# Designing a minibinder for the bacterial S23 ribosomal protein

The binder covers a largely helical surface of the bacterial S23 ribosomal protein, where methionines, leucines and aromatic rings lie among charged side chains. It is itself a helical protein of 66 residues.

Target sequence: MALDSAMIIFELSKKFPVEERYSLTDQIRRSSRSVCANLAEAWRKRRYEAAFIAKLNDCEAEAAETQTWIEFAVKCSYMDIQVGREVYGTYNQVLTGFVNMINNPSPWLMKHQIYPINLPN

Starting binder: MSKSDNESFKEIIENDRDSFYEAYIVTYMAPEFNESGSKDPDKILDKVLKKYTYEDFKKYVEDFFK

Predicted structure:
Amino acid sequence: MALDSAMIIFELSKKFPVEERYSLTDQIRRSSRSVCANLAEAWRKRRYEAAFIAKLNDCEAEAAETQTWIEFAVKCSYMDIQVGREVYGTYNQVLTGFVNMINNPSPWLMKHQIYPINLPN
Amino acid sequence: MSKSDNESFKEIIENDRDSFYEAYIVTYMAPEFNESGSKDPDKILDKVLKKYTYEDFKKYVEDFFK
């Protein structure tokens, strides 16, 4: 969902006016891509609960920032309102996934003492 | 200019393919975790990796930027 949303935002932002190239277009592309980058980092930090949660909080912040830029794009008439509602709603689903992991991180953590990486080999 | 927005974005993904694939996979694991009732994300990961292979991801990126 997060990568798909970033790809969709990239396509939608191609229609933004050239005057926005180094402002709204740049910001919405950066924030949507940062959700993906921070999520990959969170996944690699699953050995340590605080690091995992901290990166998921960064994912939440970037997703919420992306939703703000979607609202601006709709209000400025750069994006159709129904399309904006759909992509905004997709970020609500992505945010729900992050919140669920933050509120119950234990199943997602890599237990460094009991992780059977090489036991069968 | 020598690069379009498509070429620039494709290059960003290509330069960090493993990280983008991991982000792609993780956002599908949460729905599978809820549906399966599993308490073991490693089993969910195995299921999701069979459904969304790295080769399928590469084709997705290529088709998007074609």

All structures and binding outcomes here are computed, not measured. Each candidate is made from, and compared with, the current lead, meaning the best design so far. Residues belong to the binder unless assigned to the target.

1. Q: Does F9->D tend to improve or spoil predicted binding? A: It tends to spoil it. F9, in helix 1, rests against target M7, F10 and R33. The candidate cannot be placed reliably on the target, plausibly because a short, charged aspartate cannot cover the surface that the ring does.

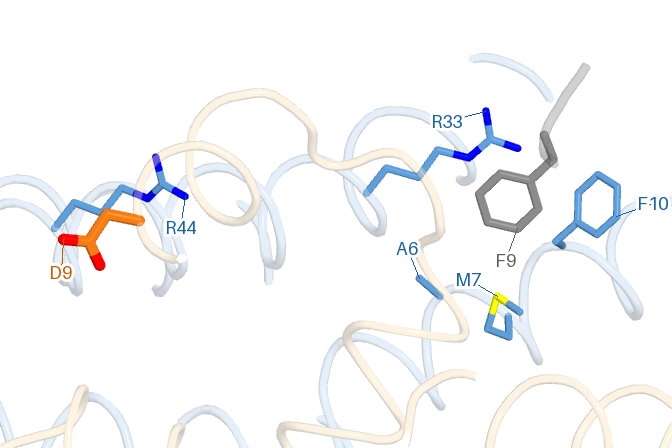
F9->D overlaid on the earlier pose, with the old side chain gray, the new one orange, and target residues including M7, F10 and R33 blue. The close-ups each come from a single predicted structure, whose polar contacts are dashed; the description keeps to bonds found in a majority of the models.

2. Q: Would swapping in Y24->F + F33->H be an upgrade? A: No, a predicted downgrade. In the current lead's helix 2, Y24 meets target L3, and F33 meets target P107 and W108. One replacement removes a hydroxyl and the other brings a more polar ring, but the binding mode becomes uncertain and neither can be singled out.

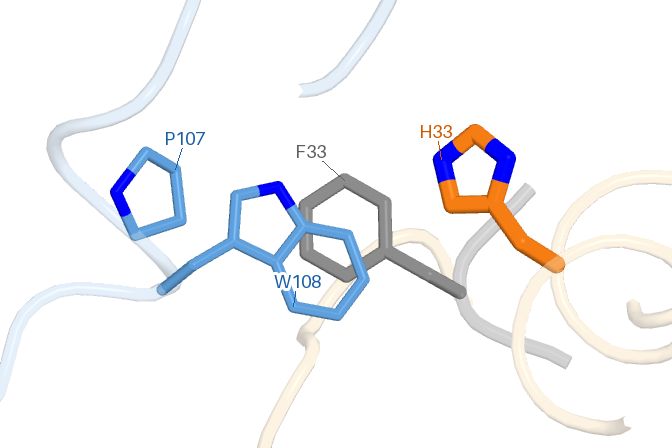
F33->H beside target P107 and W108.

3. Q: True or false: S19->A changes predicted binding very little. A: False; it deteriorates. S19, in helix 2, only grazes target A40 and R44, yet the candidate has no dependable pose. The hydroxyl may matter near the arginine, though such light contacts do not establish that.

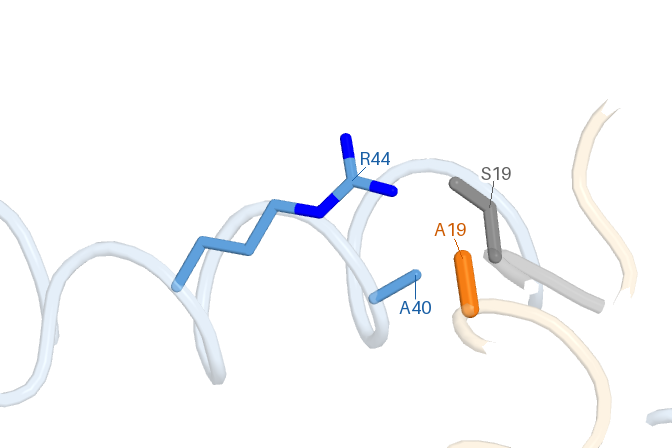
S19->A near target A40 and R44.

4. Q: Is F9->Y + A30->M a help, a hindrance or neither? A: A large predicted help, and this becomes the current lead. Y9 gives up target M7 but keeps target F10 and R33, and adds a hydrogen bond to the backbone of target A6. In helix 2, A30 only brushes target G97 and W108, whereas the longer, flexible M30 settles against target G97, F98 and M101. Elsewhere, I12 reaches target R33 and S19 hydrogen-bonds to target R44. Either replacement could contribute.

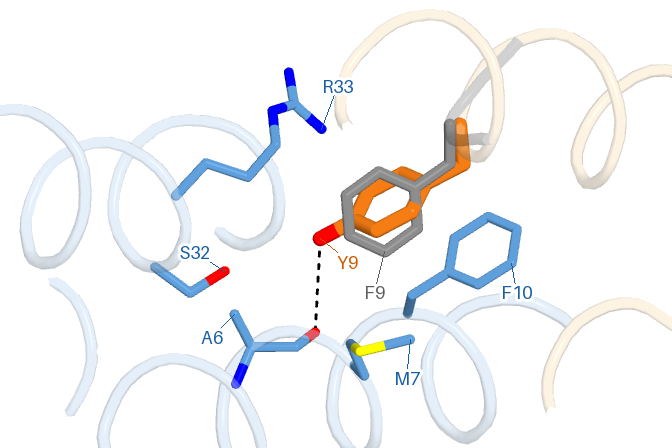
F9->Y among target A6, M7, F10 and R33.

5. Q: After S2->D, how well is the binder expected to bind? A: About as well as before, and the replacement is not kept. Neither side chain at this loop position makes lasting contact with the target.

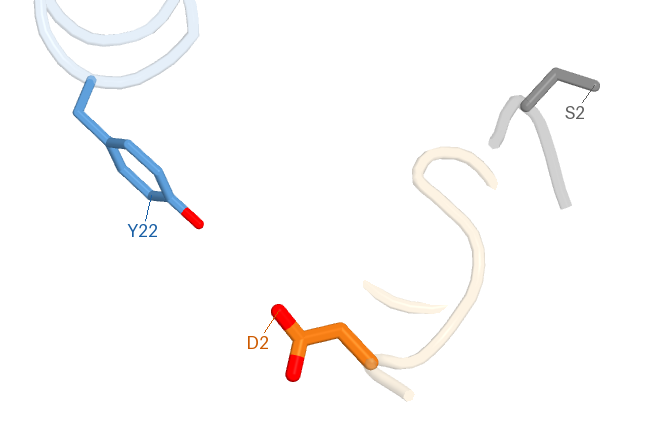
S2->D near target Y22, with the old binder overlaid on the new pose.

6. Q: Is P41->I likely to hurt the interaction? A: No, it is predicted to help, and it joins the current lead. Both residues, in helix 3, lie against target P107 and W108. Elsewhere, I25, N34 and K39 gain contact with target I117, N100 and P107, respectively, while T27 loses its hydrogen bond to target M1 and its contact with target A2. The benefit may come from a resettling of the interface.

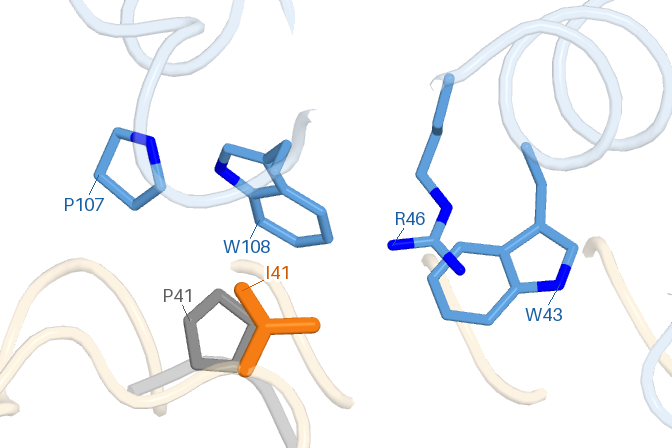
P41->I with target W43, R46, P107 and W108.

7. Q: Does F65->V tend to improve or spoil predicted binding? A: It spoils it badly. F65, in helix 4, sits against target F10, while the smaller valine merely skims target M7 and E11. Other losses include the salt bridge from D5 to target R21. Valine probably lacks the reach this patch needs.

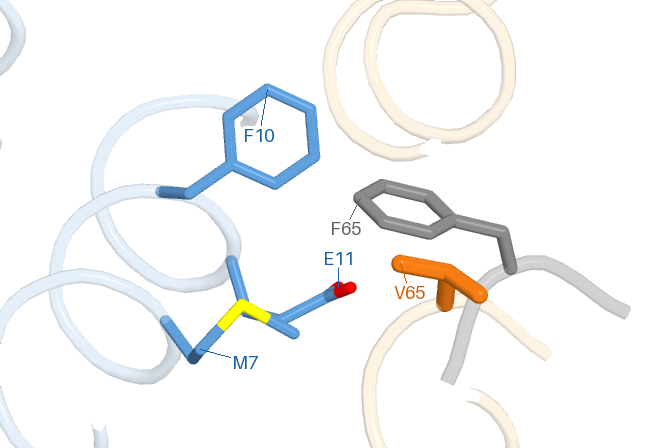
F65->V beside target M7, F10 and E11.

8. Q: Suppose I41->L is swapped in. Is that an upgrade? A: No, a steep predicted downgrade. Leucine still meets target P107 and W108, and T27 regains its hydrogen bond to target M1. However, D5, I25 and L45 lose target R21, I117 and W43, respectively. The two side chains are the same size, so branching may affect how the binder sits.

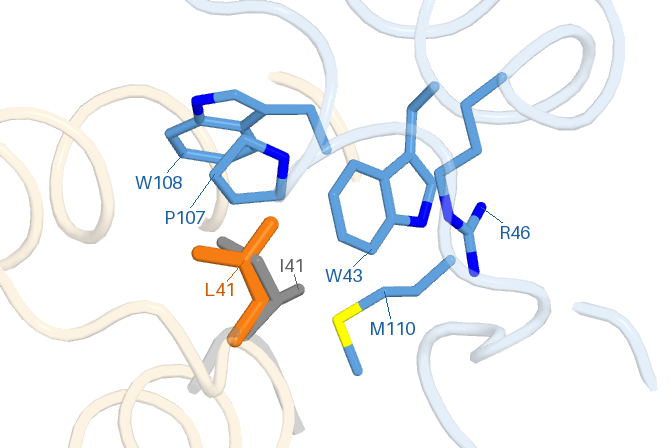
I41->L among target W43, P107, W108 and M110.

9. Q: True or false: D18->I + E22->Y changes predicted binding very little. A: False; it deteriorates sharply. In helix 2, D18 lightly touches target R44, while E22 forms a salt bridge with it and leans on target W43 and I117. No reliable pose emerges for the candidate. Removing both negative charges beside an arginine is a plausible cause.

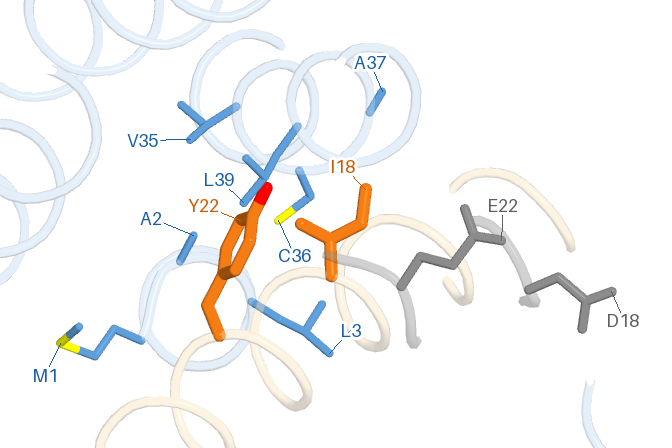
D18->I + E22->Y overlaid on the earlier pose, with target residues including L3, C36 and L39.

10. Q: What is the verdict on N6->W + F33->H: help, hindrance or neither? A: A large predicted hindrance. N6, in helix 1, touches target F10 and hydrogen-bonds to target K14, while F33 covers target P107 and W108. The candidate's placement is uncertain. Tryptophan's bulk, histidine's polarity or both could be responsible.

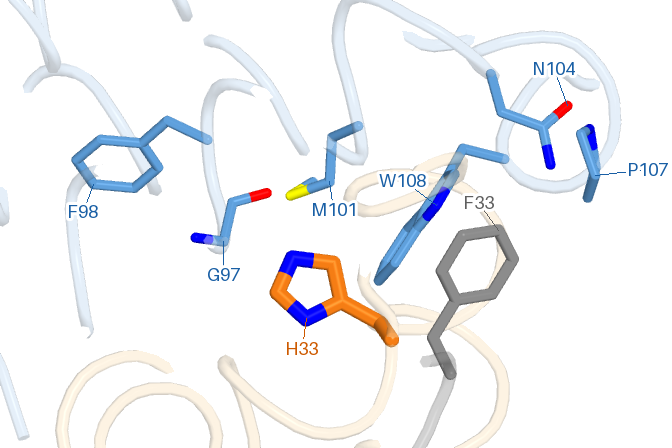
F33->H overlaid on the earlier pose, near target M101, P107 and W108.

11. Q: After L45->E, how well is the binder expected to bind? A: Better than before, making this the current lead. L45, in helix 3, presses against target W43, which glutamate hardly touches. T27 recovers its hydrogen bond to target M1 and its contact with target A2, while F20 and E22 lose packing against target L3 and W43, and N34 loses a hydrogen bond to target N100. These mixed changes do not clearly explain the gain.

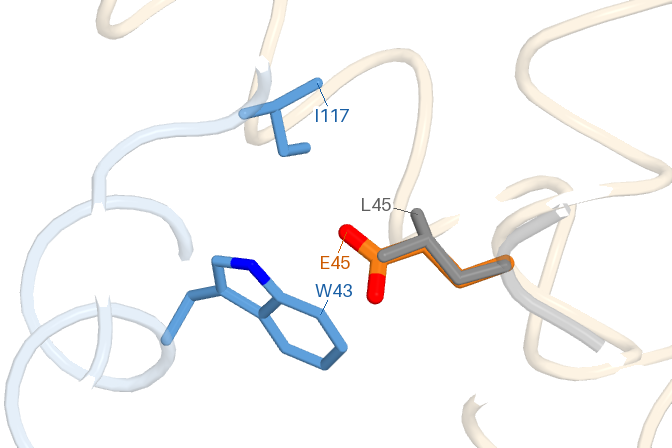
L45->E near target W43 and I117.

12. Q: Is V48->M likely to hurt the interaction? A: No, predicted binding stays about the same, and the current lead stands. Neither residue at this helix 3 position steadily engages the target, although T27 loses contact with target A2.

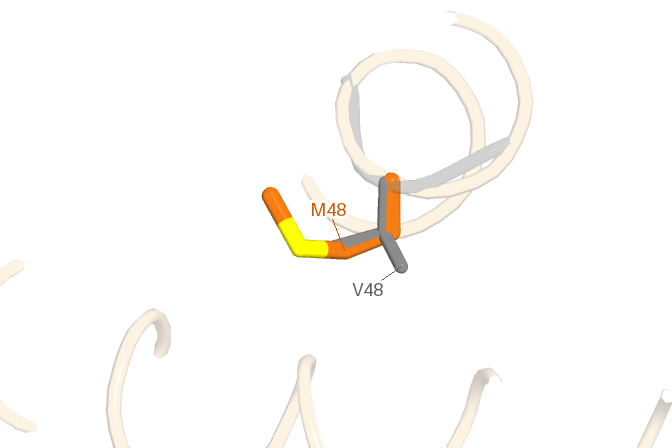
V48->M, with no target residue close enough to draw.

13. Q: Does I12->N + F64->I tend to improve or spoil predicted binding? A: It spoils it severely. I12, in helix 1, lies against target R33, and F64, in helix 4, against target M7 and E11. The candidate finds no convincing pose. Added polarity at one site or a missing ring at the other may disrupt this packing.

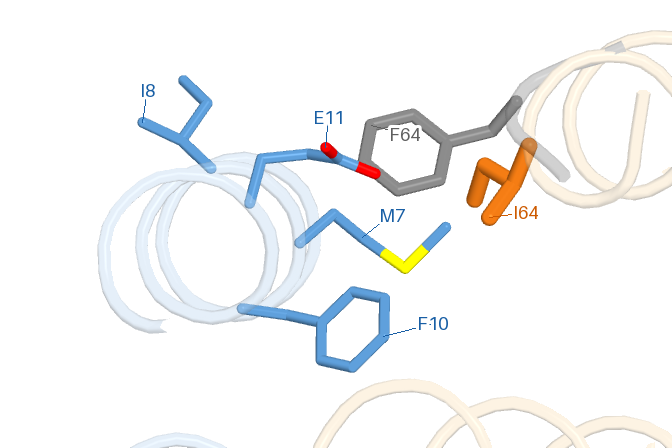
F64->I overlaid on the earlier pose, beside target M7, I8, F10 and E11.

14. Q: Would E22->T + T27->D be an upgrade? A: No, a major predicted downgrade. In helix 2, position 22 trades its salt bridge with target R44 for packing against target A40 and W43. D27 extends the backbone hydrogen bonding from target M1 to target A2 and L3, but D5 loses its salt bridge with target R21. The extra hydrogen bonds may not repay the lost charge pairs or the cost of partly burying an aspartate.

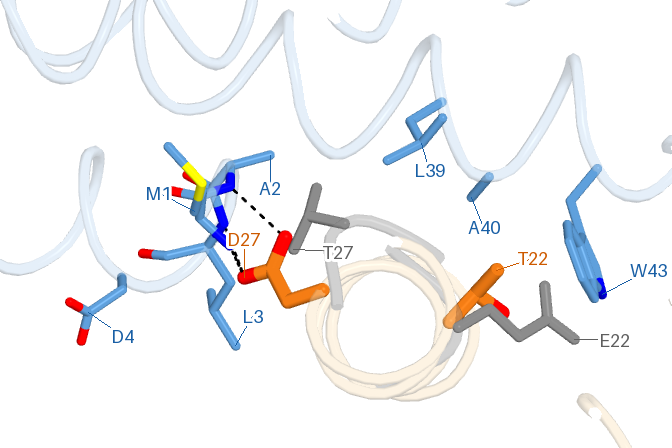
E22->T + T27->D with target M1, A2, L3, A40 and W43.

15. Q: True or false: F33->T + D42->E changes predicted binding very little. A: False; it deteriorates. T33 keeps target W108 but loses target P107, which I41 picks up. Position 42, in helix 3, has no stable target contact either way, so the missing ring is the likelier, though unproven, cause.

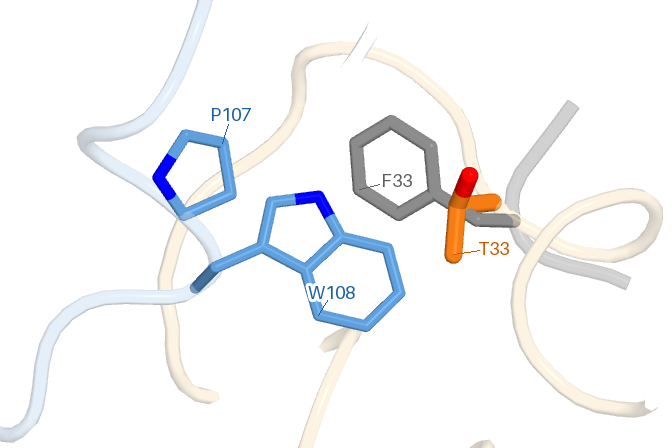
F33->T beside target P107 and W108.

16. Q: Is F33->S a help, a hindrance or neither? A: A predicted hindrance. Serine likewise retains only target W108, with I41 taking up target P107. This single replacement suggests that a small polar side chain cannot stand in for a ring spanning both.

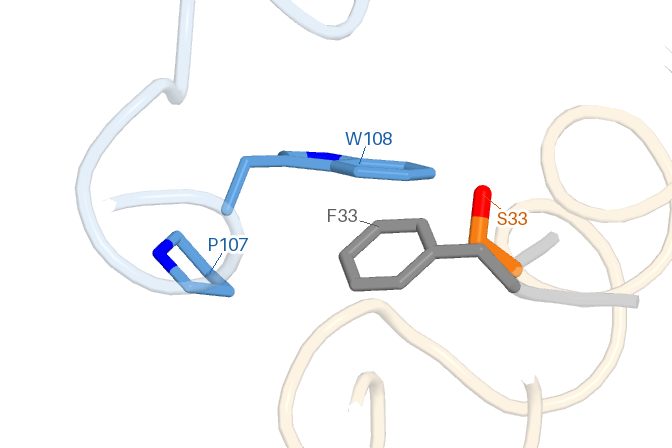
F33->S beside target P107 and W108.

17. Q: After F20->I + E55->R, how well is the binder expected to bind? A: Far less well than before. Position 20, in helix 2, shifts its contact from target C36 to target L3. Position 55, in helix 4, reverses charge without steadily touching the target. Altered packing, altered charge or both may be at work.

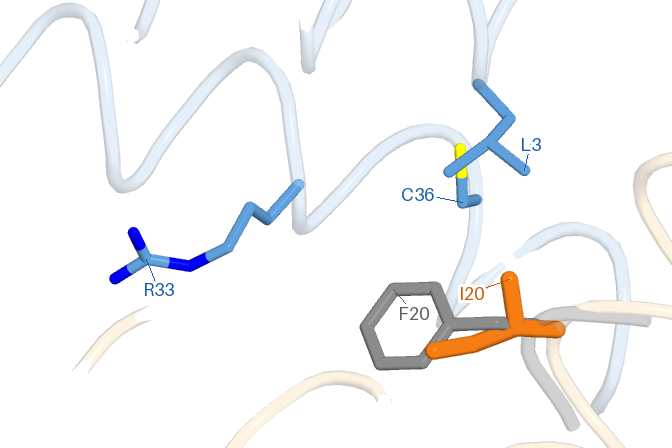
F20->I among target L3, R33 and C36.

18. Q: Is M30->A likely to hurt the interaction? A: Yes, it is predicted to. Methionine nestles against target G97, F98 and M101, whereas alanine only grazes target G97, M101 and W108. This reversal isolates one replacement from candidate 4 and indicates that M30 contributes in its own right.

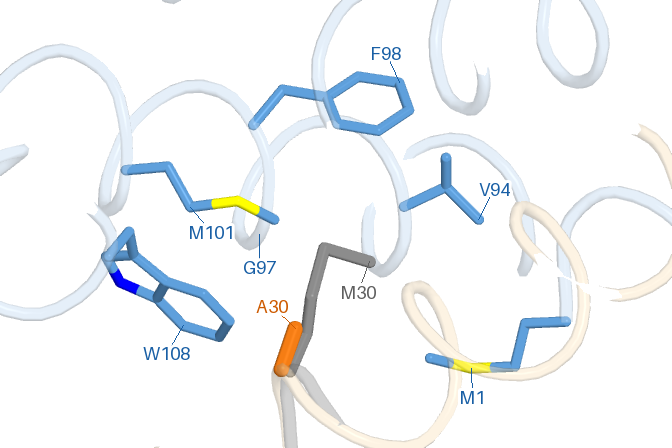
M30->A among target G97, F98, M101 and W108.

The best design overall is candidate 11, carrying F9->Y + A30->M + P41->I + L45->E. It is predicted to bind far better than the starting binder, with a confidently modelled interface.

Final binder: MSKSDNESYKEIIENDRDSFYEAYIVTYMMPEFNESGSKDIDKIEDKVLKKYTYEDFKKYVEDFFK

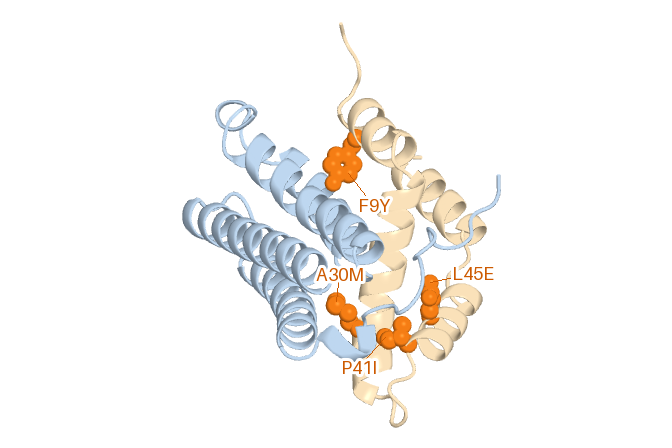
The final complex, with the target pale blue, the binder pale orange and side chains that differ from the start as orange spheres.

For this target, the predictions favor large, mostly nonpolar side chains on two patches. Around target M7 and F10, they favor rings at binder positions 9 and 65, and possibly 64, with Y9 also bonding to the target backbone. Between target G97 and W108, they favor methionine at binder position 30, phenylalanine at 33, and isoleucine over proline or leucine at 41.

Polar residues matter too. The predictions support serine at 19 near target R44 and glutamate over leucine at 45. Paired replacements suggest, less firmly, keeping the acidic E22 and the aromatic F20. They disfavor shrinking the main packing side chains or making them polar, and warn against assuming that extra hydrogen bonds make a better design.